The starting design is a 126-residue nanobody with no settled seat on its target: the modelling cannot place it with confidence. That target is small nuclear ribonucleoprotein E, one of the Sm proteins of the spliceosome. Every structure and binding outcome here comes from computation, not from measurement.

Target sequence: MSGLGATVVQNLIFRYLQNRSRIQVWLYEQVNMRIEGCIIGFDEYMNLVLDDAEEIHSKTKSRKQLGRIMLKGDNITLLQSVSN

Starting nanobody: QVQLQESGGGLVQAGGSLRLSCAASGRTFSSYLFGWYRQAPGKEREFVATISRGGSTYYADSVKGRFTISRDNAKNTVYLQMNSLKPEDTAVYYCAATRVDGLSDGIFILADPTYWGQGTQVTVSS

Folding the sequences together gives this model.
């Protein structure tokens, strides 16, 4: 079950990469902000490379431009595509 | 506020190795995320490797398994060990630093570093 779950998540990320999807990322122990960006790469540890990334503050709704970033996979709690 | 000077570049045959060094001067070496970038003639500068304050590393796919970034906080120096060099690794290599205020240790800024070195040429002959 756990091995199958990891494979499913990797396939989802691969589809986001193929579709150049813009995604929102929630981070472990970061309740006041999330990251949004276009996925352009990932590895077997689910580290993600995001382009045109923004830091979004939940209370103020302000956005800070981060450019191209890498997120360590062990900090990620949730991924979802931005529907537009 | 930080000055960076690269060294260790040169000419090497394919399959060979080089170690680049980046001496950092100025305040608070331990507060910076460091990286190596490279620029081949006629191409855009590209990310190579980065190392966090805590020593976590991340590599571009093209160098993974061949290059190793490290840092020595006691010597204020960042290193890039380059093994199994290929002609396509030929480029000017730049050391760069980004101050990481308020960001999680799990976030690496890969573009637009704040401080840059002058670059060191690496040429890999076939």
């Amino acid at each position: 079950m756990s091995g199958l779950g990891a494979t499913v998540v990797q396939n989802l990320i691969f589809r986001y990469l193929q579709n150049r999807s813009r995604i929102q990322v929630w981070l472990y122990e970061q309740v006041n902000m999330r990251i949004e960006g276009c996925i352009i790469g990932f590895d077997e540890y689910m580290n993600l490379v995001l382009d045109d990334a923004e830091e979004i503050h939940s209370k103020t709704k302000s956005r800070k431009q981060l450019g191209r970033i890498m997120l360590k996979g062990d900090n990620i709690t949730l991924l979802q595509s931005v529907s537009n | 506020q930080v000055q960076l000077q690269e060294s260790g570049g040169g000419l090497v045959q394919a399959g060979g190795s080089l170690r680049l060094s980046c001496a950092a001067s100025g305040r608070t070496f331990s507060s910076y995320l460091f990286g190596w970038y490279r620029q081949a003639p006629g191409k855009e500068r590209e990310f190579v490797a980065t190392i966090s304050r805590g020593g976590s590393t991340y590599y571009a796919d093209s160098v993974k398994g061949r290059f190793t970034i490290s840092r020595d906080n006691a010597k204020n120096t960042v290193y890039l060990q380059m093994n199994s060099l290929k002609p396509e690794d030929t480029a000017v290599y730049y050391c760069a630093a980004t101050r990481v205020d308020g960001l999680s240790d799990g976030i690496f800024i890969l573009a637009d570093p704040t401080y840059w070195g002058q670059g060191t040429q690496v040429t890999v002959s076939s």

Residues are numbered sequentially along each chain, not by an antibody scheme. Each step edits the best design so far and is judged against it.

Problem: Phe108 sits in CDR3, the nanobody's third binding loop, and its contacts are unknown while the pose is uncertain. What happens when F108N trades its aromatic ring for a small polar amide?

Solution: The variant scores below the start and is dropped. It still has no reliable pose, so contacts cannot explain the result.

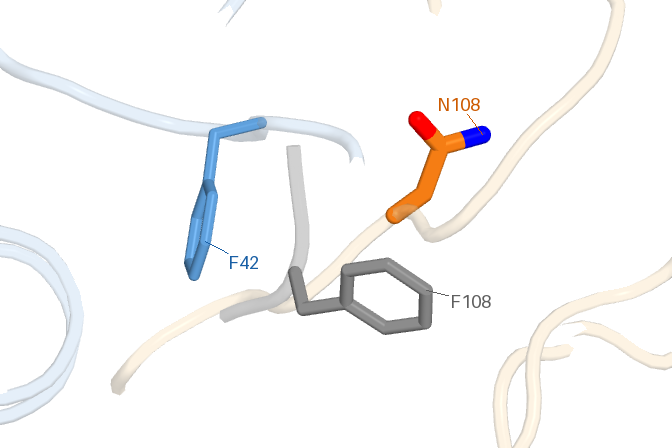
F108N near target Phe42, with the old binder laid onto the new pose; in close-ups the old side chain is gray, the new one orange and target residues blue. Only one of the repeated predictions is pictured each time, with dashes for its possible hydrogen bonds; a bond that most other predictions lack is treated as absent in the text.

Problem: Next door, binder Ile107 also has no assignable partners. How does I107T, which keeps a branched shape but introduces a hydroxyl, compare?

Solution: It scores below the start, and the placement stays uncertain. The position may prefer a larger, greasier side chain, though no contacts back that up.

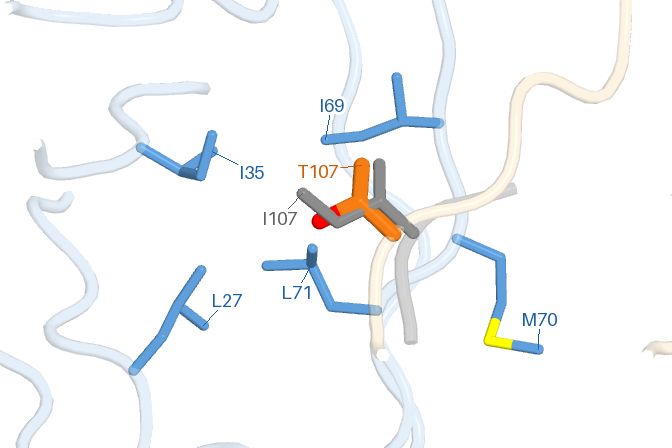
I107T, with target Leu27, Ile35, Ile69, Met70 and Leu71.

Problem: F108G removes the side chain of binder Phe108 altogether, with its partners still unknown. What does a more flexible loop do?

Solution: This design scores below the start and finds no dependable pose. Since asparagine and glycine both fall short, the ring probably contributes something.

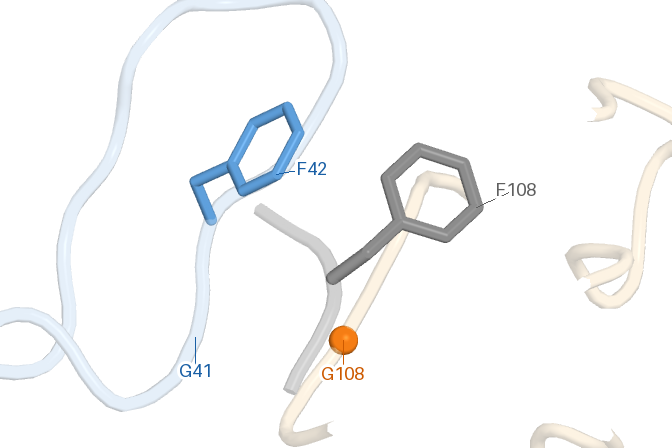
F108G near target Gly41 and Phe42, with the old binder laid onto the new pose.

Problem: Binder Gly106, also in CDR3, has no side chain and no known contacts. What comes of giving it a small polar one with G106S?

Solution: The edit scores above the start and is carried forward. A confident pose appears, in which Ser106 makes a backbone-to-backbone hydrogen bond with target Lys72. It also rests against Asn75, in a helical part of the target, and hydrogen-bonds to it. Serine probably helps by supplying a polar partner and restricting a backbone that glycine leaves loose.

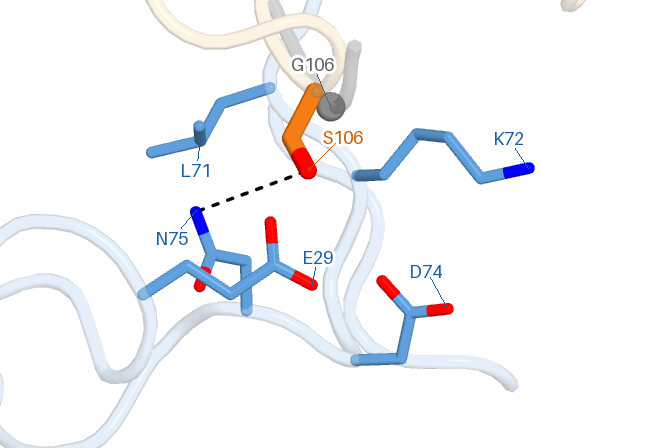
G106S, with target Glu29, Leu71, Lys72, Asp74 and Asn75.

Problem: Binder Ser106 now bonds to target Lys72 and Asn75. How does the design respond to S106W, which installs the largest side chain available?

Solution: It scores far below the best design so far, so serine stays. The pose becomes uncertain again, suggesting that a bulky indole does not suit this polar spot.

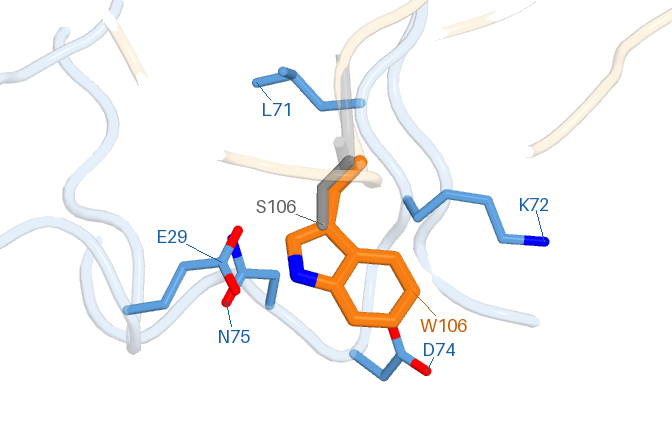
S106W, with target Lys72, Asp74 and Asn75 nearby.

Problem: Binder Ile107 nestles against Ile35, Ile69 and Leu71, a hydrophobic patch on the target's strands. What does I107L, a rearrangement of the same atoms, do?

Solution: Leucine scores far below isoleucine and is discarded. The binder can no longer be placed reliably. Shape seems to matter alongside greasiness: isoleucine branches right beside the backbone, which favors an extended chain. Threonine shares that branching and leucine the hydrophobicity, but neither offers both.

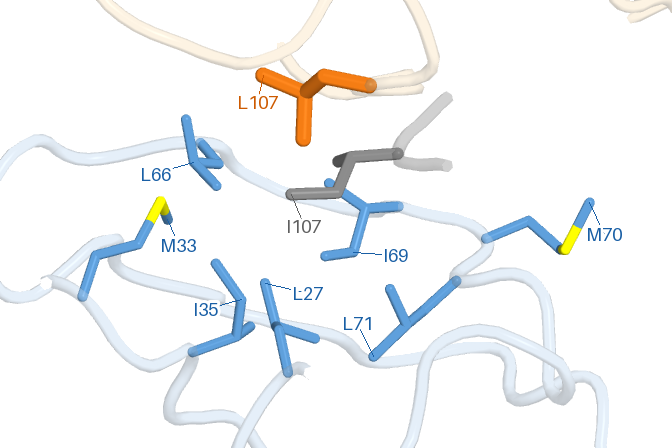
I107L laid onto the earlier design's pose, with target Ile35, Leu66, Ile69 and Leu71.

Problem: S106N replaces the binder serine that bonds to target Lys72 and Asn75 with another hydrogen-bonding residue. How does asparagine fare?

Solution: The variant scores below the best design so far and is set aside. With no trustworthy pose the cause is unclear, but polarity alone appears insufficient here.

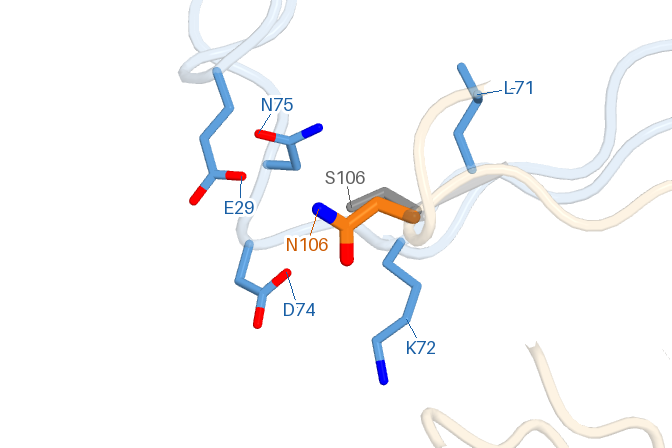
S106N beside target Glu29, Lys72, Asp74 and Asn75.

Problem: In CDR3, Ser104 leans on target Gln30 and hydrogen-bonds to target Asn75. What follows when S104P swaps its hydroxyl for a rigid ring?

Solution: Proline scores above serine and joins the design. This position gives up its bond to Asn75, keeps Gln30 and gains contact with target Met33. The nonpolar contact and a stiffer loop plausibly outweigh the lost bond, since a loop already held in shape pays less to settle onto a surface.

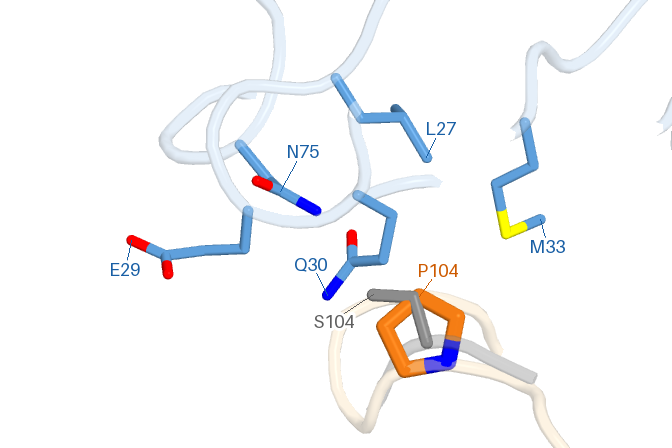
S104P, with target Gln30, Met33 and Asn75.

Problem: Binder Ala111 only grazes target Arg68, and binder Thr114 makes no lasting contact. What is the effect of adding two negative charges to CDR3 with A111D and T114D?

Solution: Together they score above the best design so far, and both are kept. Asp111 lies against Arg68, though it also comes near the like-charged target Asp51, while Asp114 has no steady partner. An acid beside a positive arginine could be favorable, but the gain cannot be assigned to either edit alone.

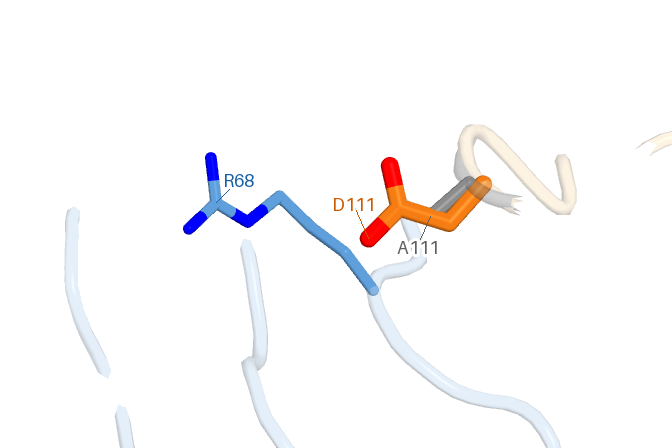
A111D next to target Arg68.

Problem: Val100, early in CDR3, has no regular contact with the target. Does V100T, similar in shape but more polar, make a difference?

Solution: It scores above the best design so far and is retained. Thr100 has no steady target contact either, but binder Ile109 now touches target Leu66. The effect is probably indirect, perhaps a shift in how the loop sits.

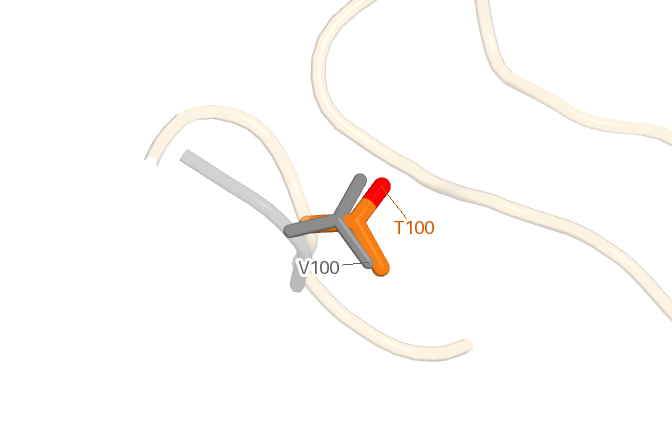
V100T, with no target residue close enough to be drawn.

Problem: Binder Pro104 rests on target Gln30 and Met33, and binder Ile107 on target Ile35, Ile69 and Leu71. How do P104N and I107Y perform together?

Solution: The pair scores far below the best design so far, and neither edit is kept. Tyr107 holds the old patch, reaches target Leu66 and hydrogen-bonds to target Glu55. Binder Asp105 gains a backbone hydrogen bond to target Lys72, and binder Asp114 a salt bridge with target Lys64. However, Asn104 only brushes Gln30, and binder Ser106 loses its hold on target Asn75. Those losses may outweigh all the additions, though the blame cannot be divided between the edits.

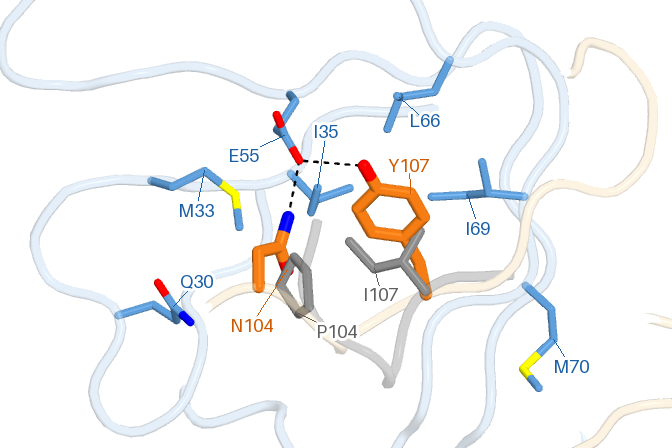
P104N and I107Y, with target Gln30, Met33, Ile35, Glu55, Leu66 and Ile69.

Problem: Binder Ser106 at this point lies against both target Lys72 and Asn75, hydrogen-bonding with each. What does the longer amide of S106Q bring?

Solution: Glutamine scores below serine, which remains. The backbone bond to Lys72 survives, and binder Ile107 picks up target Leu27, but Gln106 touches Asn75 without bonding to it. Its polar end likely sits too far out to do serine's job.

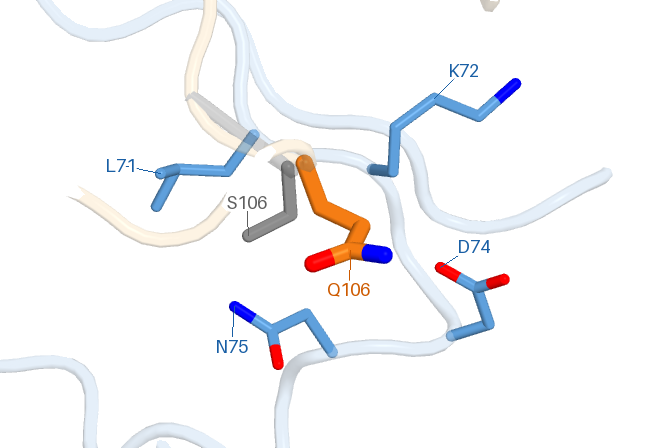
S106Q, with target Leu71, Lys72, Asp74 and Asn75.

Problem: P104L puts a flexible hydrophobic side chain where the binder's proline meets target Gln30 and Met33. Which residue suits the spot?

Solution: Leucine scores far below proline and is rejected. It touches the same target residues, yet binder Ile107 loses contact with target Leu71. This suggests that proline's value lies largely in shaping the loop for its neighbors, something neither serine nor leucine would enforce.

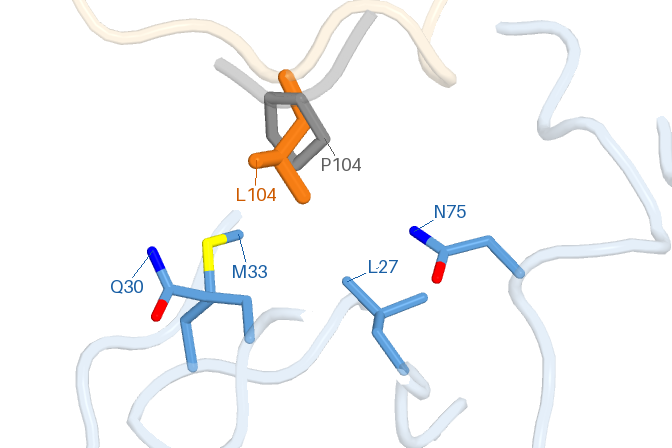
P104L among target Leu27, Gln30, Met33 and Asn75.

Problem: In the current pose, binder Phe108 lies against target Met70 and Lys72 and shares a backbone hydrogen bond with Met70. What does a proline do here, through F108P?

Solution: The result scores far below the best design so far, and Phe108 stays. No clear pose remains. Proline lacks both the aromatic ring and a backbone amide hydrogen, so it probably disrupts the packing as well as the pairing with the target's strand.

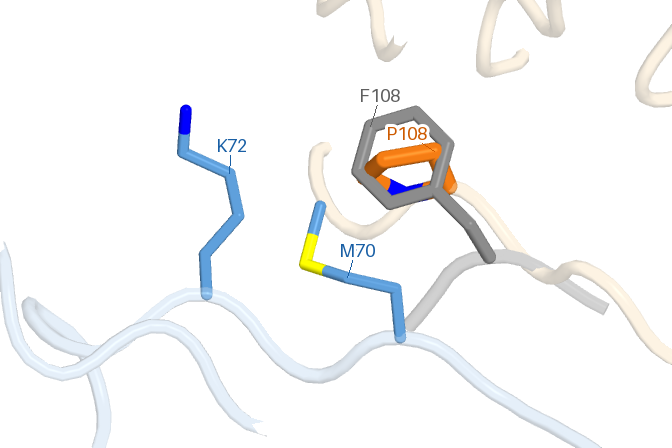
F108P laid onto the earlier design's pose, with target Met70 and Lys72.

Problem: Binder Asp111 sits against target Arg68, close to the negative target Asp51. How does D111W, exchanging charge for a broad ring, turn out?

Solution: Tryptophan scores below aspartate and is not adopted. It still contacts Arg68, but binder Ile107, Ile109 and Leu110 lose their packing against target Leu71, Leu66 and Arg68, respectively. Accommodating the bulk seems to loosen the neighboring stretch of loop.

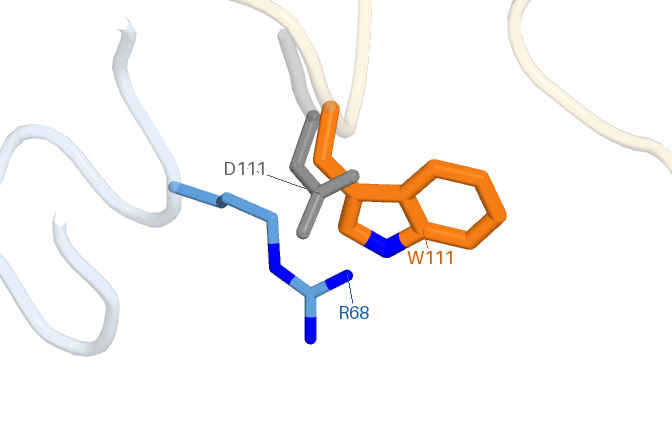
D111W beside target Arg68.

Problem: Binder Leu110 pairs its backbone with target Arg68 and touches both that residue and target Ile69, while binder Asp111 also leans on Arg68. What happens with L110F and D111S combined?

Solution: This step scores far below the best design so far, so both edits are dropped. Phe110 keeps leucine's contacts and adds target Met70, and Ser111 hydrogen-bonds to the Arg68 backbone. Meanwhile binder Ile109 comes away from target Leu66. That loss or the missing charge could be responsible, but this step cannot separate the edits.

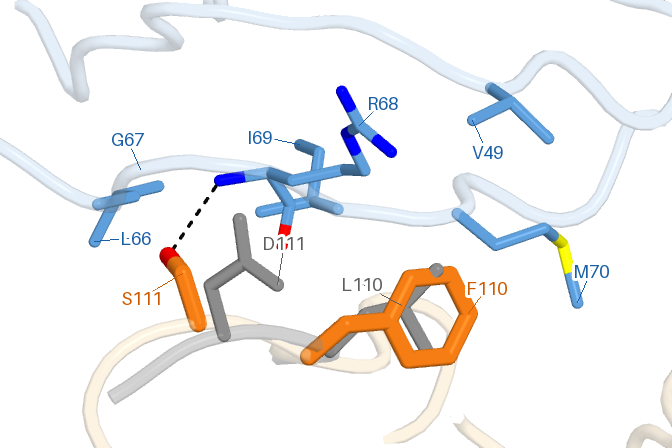
L110F and D111S, with target Val49, Leu66, Arg68, Ile69 and Met70.

Problem: Binder Ser106, bonded to target Lys72 and Asn75, has acidic target residues nearby. What does the positive charge of S106R do?

Solution: Arginine scores far below serine and is left behind. It forms salt bridges with target Glu29 and Asp74 and keeps the backbone bond to Lys72. But the hydrogen bond to Asn75 disappears, as does the contact between binder Ile109 and target Leu66. Surface salt bridges often yield little because water competes for the charges, and these apparently cannot replace serine's close fit.

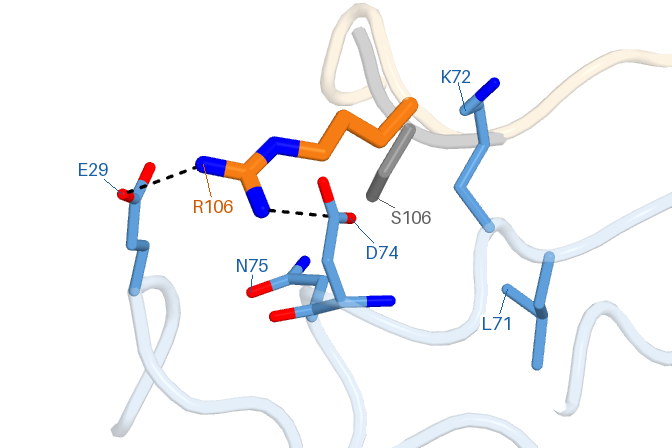
S106R, with target Glu29, Lys72, Asp74 and Asn75.

Problem: How does L110F fare by itself, enlarging the binder leucine that touches target Arg68 and Ile69 while binder Asp111 stays in place?

Solution: It scores below the best design so far, so leucine is kept. Phe110 again preserves the old contacts and reaches target Met70, so the contacts do not explain the decline. The steeper fall of the earlier pair suggests that D111S carries its own cost, at least alongside Phe110.

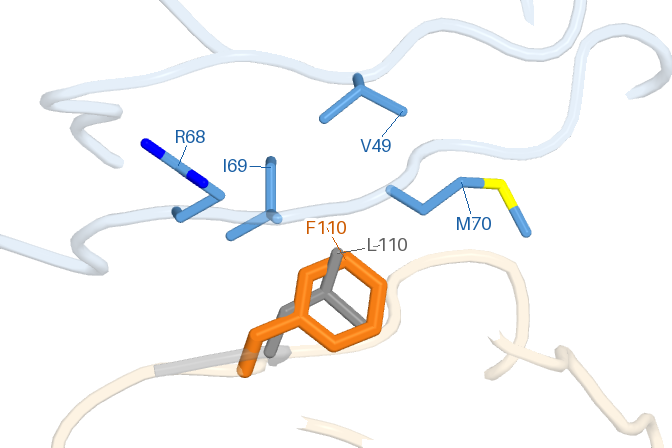
L110F, with target Val49, Arg68, Ile69 and Met70.

The best design overall carries G106S, S104P, A111D, T114D and V100T. It scores far above the start, and its predicted interface is confident.

Final sequence: QVQLQESGGGLVQAGGSLRLSCAASGRTFSSYLFGWYRQAPGKEREFVATISRGGSTYYADSVKGRFTISRDNAKNTVYLQMNSLKPEDTAVYYCAATRTDGLPDSIFILDDPDYWGQGTQVTVSS

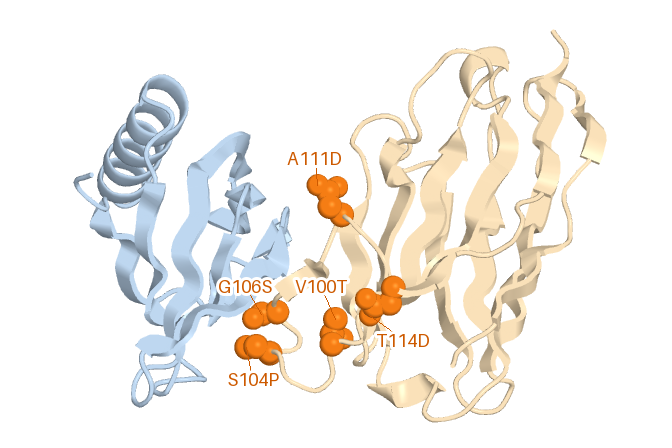
The whole final complex, with the target pale blue, the binder pale orange and side chains that differ from the start as orange spheres.

The predictions favor a CDR3 that runs along a target strand, pairing the backbones of binder Ser106, Phe108 and Leu110 with target Lys72, Met70 and Arg68. Hydrophobic side chains fill in around those bonds. Binder position 107 does best as isoleucine against target Ile35, Ile69 and Leu71, position 108 as phenylalanine, and position 110 as leucine. Binder Leu103 and Ile109 cover target Leu66, while Tyr58 from CDR2 rests on target Met70.

Around that core, the predictions prefer a rigid proline at binder position 104, a small serine at 106 that can bond to target Asn75, and aspartate at 111 beside target Arg68. Threonine at binder position 100 seems to help indirectly. They disfavor anything larger than serine at 106, removing the aromatic ring at 108, and aromatic bulk at 110 or 111. Even a swap as mild as isoleucine to leucine can be costly, and extra contacts tend not to improve predicted binding when the rest of the loop loses its fit.